Nanobody design against an RTX toxin-activating lysine-acyltransferase

Target, an RTX toxin-activating lysine-acyltransferase from Azospirillaceae: MDVMMPTDTAAPEAAPGGAAPAAPPAAPPHTVSHMFGEIVWLLTQSPIHRHLKLADLEWLVMPPLLAEQYRIYRDGTKPVGVVTWGYLSEEAEARLTAGERPQVGDWKSGDRCWIIDLVAPTTTAENLLAARMLDDLRQTALKGKAFKLQQTDPKTGERKVVEVGALQDSE

Starting nanobody: QVQLQESGGGLVQAGGSLRLSCAASGSLSNFLIVGWYRQAPGKQREFVAISPIGSTIYAGSVKGRFTISRDNAKNTVYLQMNSLEPEDTAVYYCNVHRGFRQYWGQGTQVTVSA

Computed backbone of the complex, before any changes:
Amino acid sequence: MDVMMPTDTAAPEAAPGGAAPAAPPAAPPHTVSHMFGEIVWLLTQSPIHRHLKLADLEWLVMPPLLAEQYRIYRDGTKPVGVVTWGYLSEEAEARLTAGERPQVGDWKSGDRCWIIDLVAPTTTAENLLAARMLDDLRQTALKGKAFKLQQTDPKTGERKVVEVGALQDSE
Amino acid sequence: QVQLQESGGGLVQAGGSLRLSCAASGSLSNFLIVGWYRQAPGKQREFVAISPIGSTIYAGSVKGRFTISRDNAKNTVYLQMNSLEPEDTAVYYCNVHRGFRQYWGQGTQVTVSA
């Protein structure tokens, strides 16, 4: 499972910026089916995810959705990204790093926090959406927790594990 | 409320090297995204190097010549600039992100003479 980050897209001279997505508004809880629909909408916009079978949603989307181990990012009311994470056992972590898909039970099988999926179809080197989503997650839903993710080097195709430490409590 | 202070700028001949430093007032390990930008006279600010999570991105004009790095123990971000050209003349700014907020330094002047 790879986290797509803008690498090797040498933007010739784009300035960083554009309007950052706002934090999700304080709204009443949505139903599971509503949130499922927004996540699936985002998957259809992703070149990688749009080829999933409906059956794949049972292991990729439903477990983190039901466990509330996801965060949707919005531009106004429009979903623009989603991150899902799991708390893995050592065995589940080994399967993940070996390139196997997560099993339904893996998402909450231990205490090893991993970003399992990140979908941000509009991310660019200029807007840094995917990286900003992870940084925001570190300050919000995963505050105080270290986590890991896998990235694919776009030049070599090699996968690597990236570890992100917990925010320091130096306030 | 992070404060950033750049240093290491100056005058250098073409072909020379400089190393810019950016000291952060808080723990640098709290910032996943660090970068360097520059602004030449009469031009818009442009990115030079950005180090998002687990990777680096360089502007095409500096790729292969500049290297961004960080030392979390020293709370410092660096920009190693080699094979400098007169076109690299600009004020260089350090930048860090905290979520969707950005923080900027005051800038340090780099001047490359022919």

The site centres on the target's helix from L129 to Q139, with nearby strand residues Q151, K160 and V164 and the tail around Q168. Numbering is sequential along each chain and follows no antibody scheme. All structures and binding outcomes here are computed predictions, not laboratory measurements.

Trial 1 makes L32→F and F100→L in the starting nanobody. L32 in CDR1 rests against target D135, R138 and V164, while F100 in CDR3 sits among target A20, P21, Y73, R132, M133 and D136. The modelled interface deteriorates sharply. No reliable pose emerges, and the effects of the two changes cannot be separated.

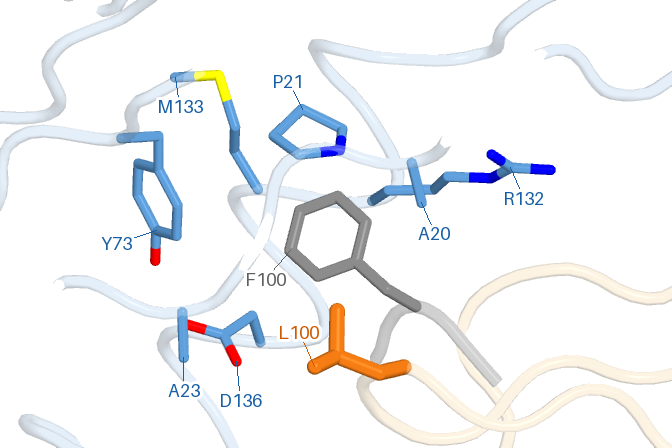
F100→L laid onto the earlier pose near target Y73, R132, M133 and D136, with the old side chain gray, the new one orange and target residues blue. Each close-up shows one of several predicted models, with close polar atoms joined by dashes; only those that persist from model to model count as bonds in the text.

Trial 2 combines L32→R, at the contact with target D135, R138 and V164, with S55→L in CDR2, where serine touches target T7. There is a large deterioration, and the binder's placement becomes uncertain. Arginine may be repelled by target R138, though either change could be responsible.

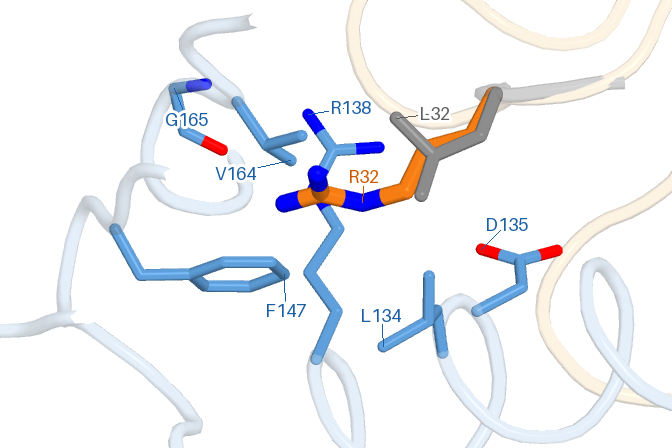
L32→R laid onto the earlier pose near target L134, D135, R138 and V164.

Trial 3 pairs F31→D in CDR1 with F100→A. F31 only grazes target R138, whereas F100 lies against the target's helix and Y73. The modelled interface deteriorates severely, leaving no dependable pose. Losing the large ring at position 100 is a plausible cause, but the new aspartate may also contribute.

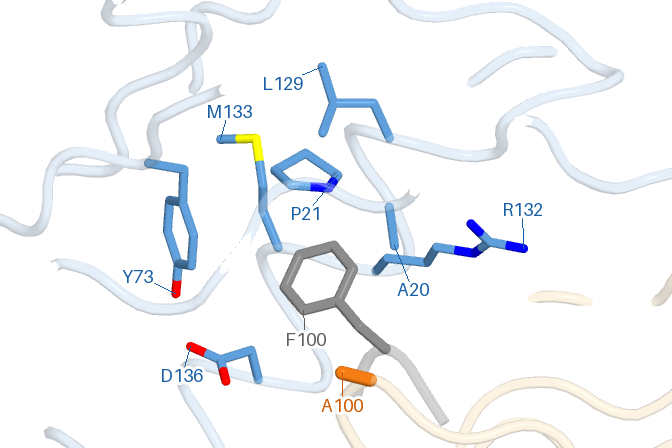
F100→A laid onto the earlier pose near target Y73, R132, M133 and D136.

Trial 4 makes H97→Y in CDR3, where histidine hydrogen-bonds to target R132. The modelled interface deteriorates. Tyrosine leans on target L128 and R132 without that bond, and the pose shifts. Some contacts form elsewhere, but binder Y37, I57 and K63 lose contacts with the target's N-terminal stretch. The larger ring may not fit without moving the binder.

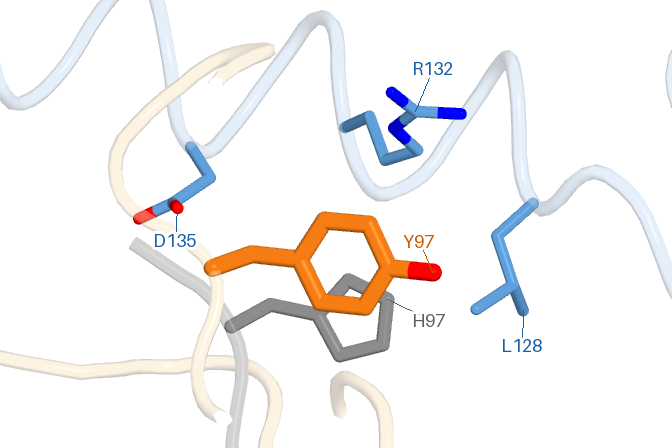
H97→Y beside target L128, R132 and D135.

Trial 5 introduces I57→W in CDR2 and R98→S in CDR3. I57 touches target P6 and A125, and R98 lies along target Q139. The result is a deterioration. Tryptophan meets target A125 and L128, and serine hydrogen-bonds to Q139, but binder Y37 leaves target P16 and binder K63 loses its salt bridge to target D8. Neither change can be singled out.

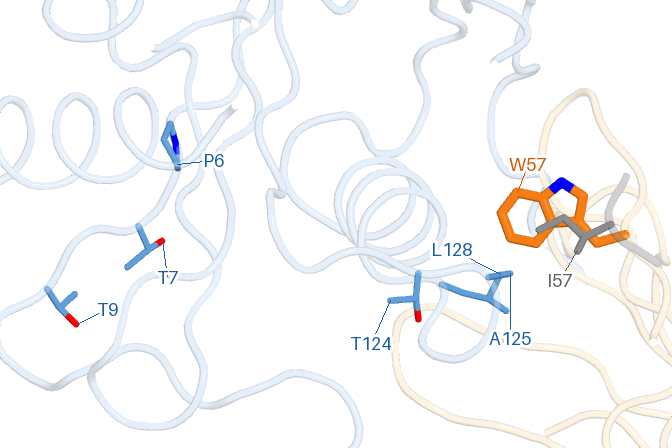
I57→W beside target P6, A125 and L128.

Trial 6 makes L32→N alone, replacing the leucine against target D135, R138 and V164. The modelled interface deteriorates greatly, with no trustworthy placement. Asparagine is close to leucine in size but polar, which suggests that this patch needs a nonpolar partner for its valine and the carbon chain of its arginine.

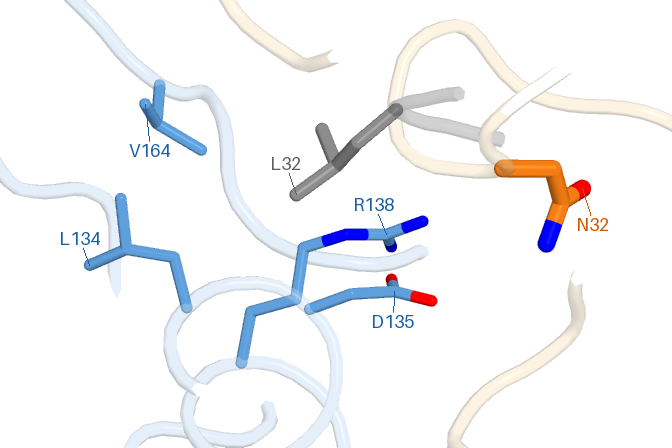
L32→N beside target L134, D135, R138 and V164.

Trial 7, still built on the starting sequence, makes S27→R and S29→Q in CDR1. S27 brushes target Q168, and S29 has a backbone hydrogen bond with target R138. The modelled interface improves, and both changes enter the working design. R27 lies along target Q168 and D169, hydrogen-bonding to the former and to the latter's backbone, while Q29 makes only faint contact. Arginine's reach and charge may suit this acidic tail, although the credit belongs to the pair. Binder K63's salt bridge to target D8 disappears, so it seems dispensable.

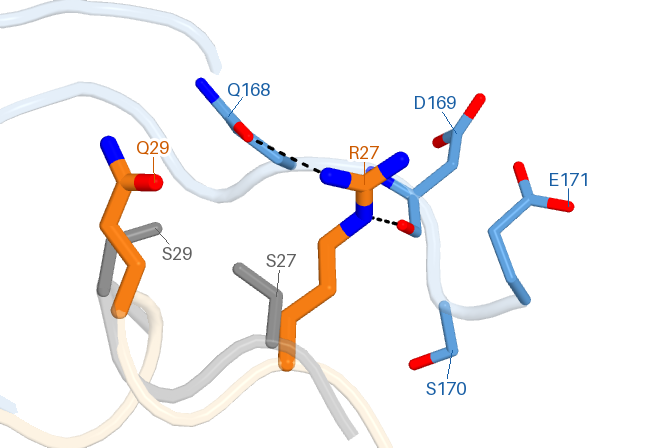
S27→R and S29→Q beside target Q168, D169, S170 and E171.

Trial 8 combines I57→T with F100→M. I57 now just skims target A10, while F100 nestles among the target's helix, Y73 and A20 to A22. A steep deterioration follows, and the pose is unreliable. Flexible methionine may be a poor substitute for a flat ring, though the threonine's effect is not separated out.

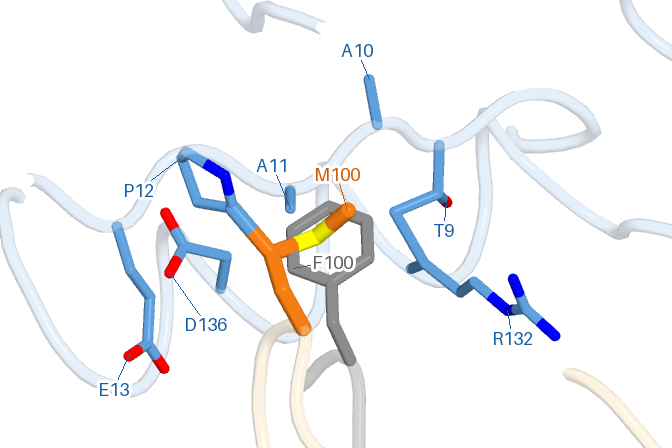
F100→M with target T9 to E13, R132 and D136.

Trial 9 makes I53→S in CDR2. The isoleucine contacts target A131 and L134 and has a backbone hydrogen bond with target Q151. The modelled interface deteriorates. Serine scarcely reaches Q151, and in the shifted pose binder F100 leaves target A20 and P21. A small, polar residue may hold the loop less firmly in position for the backbone bond.

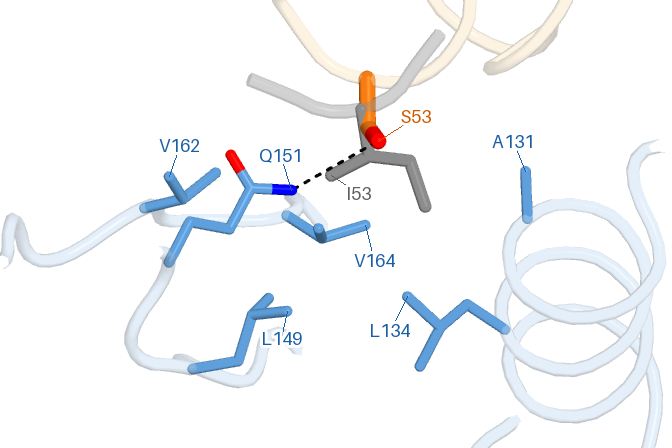
I53→S beside target A131, L134 and Q151.

Trial 10 makes I53→P, replacing the same isoleucine next to target A131, L134 and Q151. The modelled interface improves, and P53 joins the working design. Proline gives up the side-chain contacts but keeps the backbone bond to Q151. As the pose shifts, binder L32 trades target R138 for L134, and binder I57 regains target A125. Proline restricts the backbone, so loop shape may matter more here than side-chain packing.

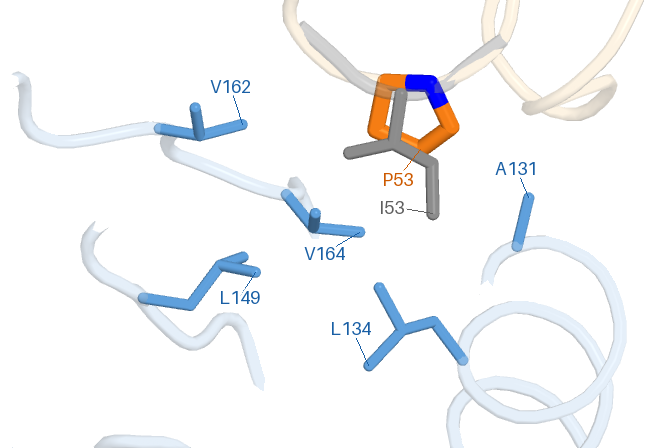
I53→P beside target A131, L134, L149, V162 and V164.

Trial 11 makes G54→S in CDR2, where glycine has a backbone hydrogen bond with target K160. The modelled interface deteriorates markedly. Serine touches and hydrogen-bonds to target Q151, but the K160 bond is lost, as is binder P53's backbone bond to Q151. The loop probably needs glycine's small size or backbone freedom to approach these strands.

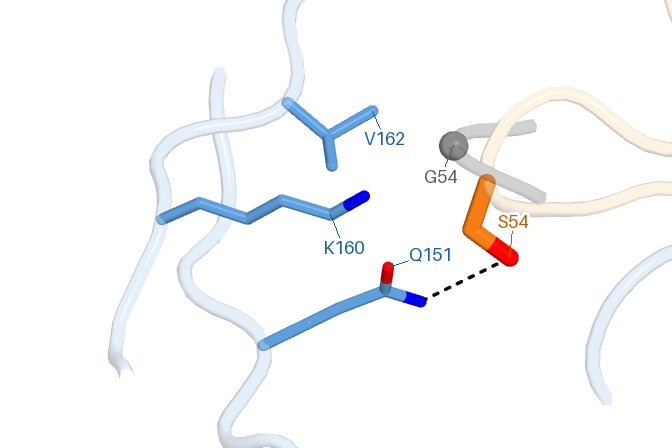
G54→S beside target Q151, K160 and V162.

Trial 12 makes I33→Q in CDR1, where isoleucine sits against target A131 and R132. The deterioration is large, and the binder cannot be placed with confidence. A branched, nonpolar side chain likely covers this face of the helix better than a flexible amide.

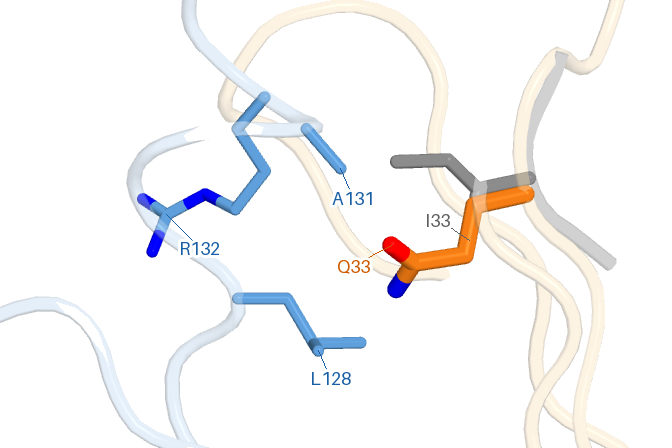
I33→Q beside target L128, A131 and R132.

Trial 13 makes G26→R at a CDR1 position with no consistent target contact. The modelled interface is essentially unchanged, and the working design keeps glycine. Arginine forms a salt bridge with target E171, and binder L32 regains target R138. A charge pair at the target's very end, probably exposed and mobile, may add little.

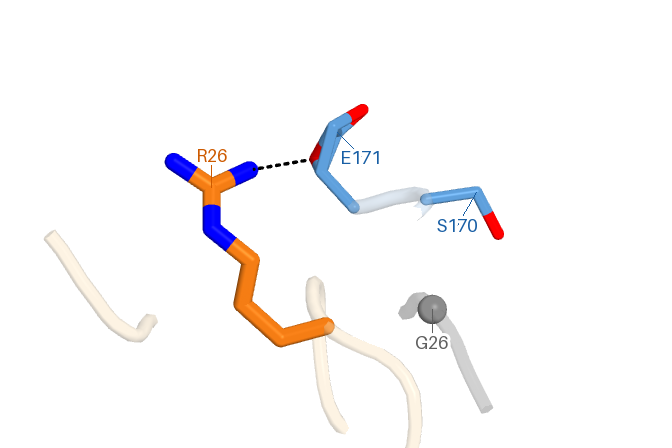
G26→R beside target S170 and E171.

Trial 14 makes F100→R. The phenylalanine now contacts target Y73, L129, R132, M133 and D136, with a backbone hydrogen bond to R132. The modelled interface deteriorates. Arginine finds no lasting contact, the pose shifts, and binder H97 comes away from target R132. This partly nonpolar pocket appears to suit an aromatic ring better than a positive charge.

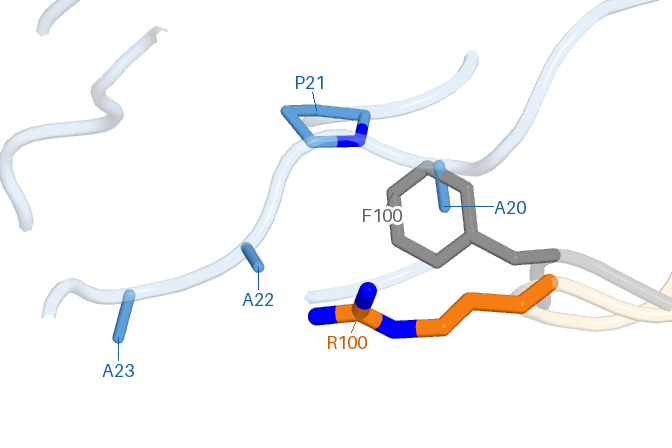
F100→R near target A20 to A23, with the old binder laid onto the new pose.

Trial 15 makes P52→L in CDR2, where proline lightly touches target A131. The modelled interface improves greatly, and the change is kept. Leucine itself only grazes target L128 and A131, but the pose shifts: binder F47 meets target A125, and binder L32 moves from target L134 back to R138. Leucine's own contacts do not explain the gain, which may come from letting the loop settle differently.

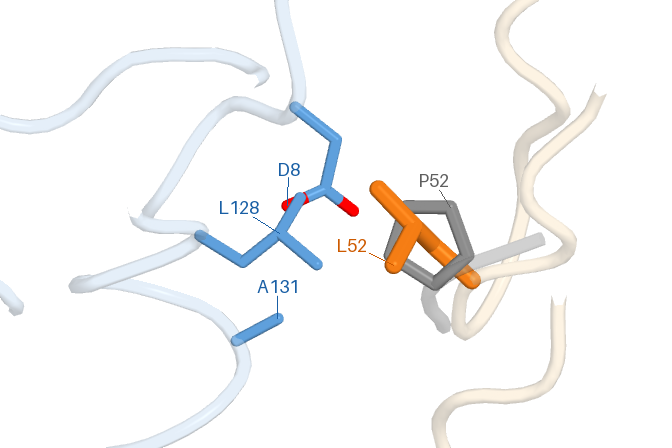
P52→L near target D8, L128 and A131, with the old binder laid onto the new pose.

The best design overall carries S27→R, S29→Q, P52→L and I53→P. Its interface is confidently predicted and greatly improved over the start.

Final nanobody: QVQLQESGGGLVQAGGSLRLSCAASGRLQNFLIVGWYRQAPGKQREFVAISLPGSTIYAGSVKGRFTISRDNAKNTVYLQMNSLEPEDTAVYYCNVHRGFRQYWGQGTQVTVSA

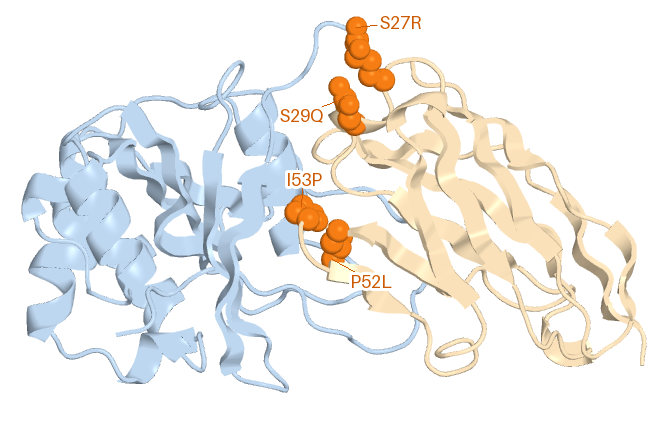
The final complex, with the target pale blue, the binder pale orange and the side chains that differ from the start as orange spheres.

The predictions favor a binder that covers the target's helix with nonpolar side chains: leucine at 32 against target D135, R138 and V164, isoleucine at 33 against target A131 and R132, and phenylalanine at 100 among target Y73, R132, M133 and D136. Histidine at binder position 97 suits target R132 better than tyrosine does. Backbone hydrogen bonds surround this core, linking binder Q29 and N30 to target R138, binder G99 to target D135, and binder P53 and G54 to target Q151 and K160. In CDR2 the predictions prefer leucine, proline and glycine at 52 to 54, apparently for loop shape, and near the target's tail they prefer the long, polar pair R27 and Q29. They argue against polar or charged replacements at binder positions 32, 33 and 100, against serine at 53 or 54, and against counting on a peripheral salt bridge to strengthen predicted binding.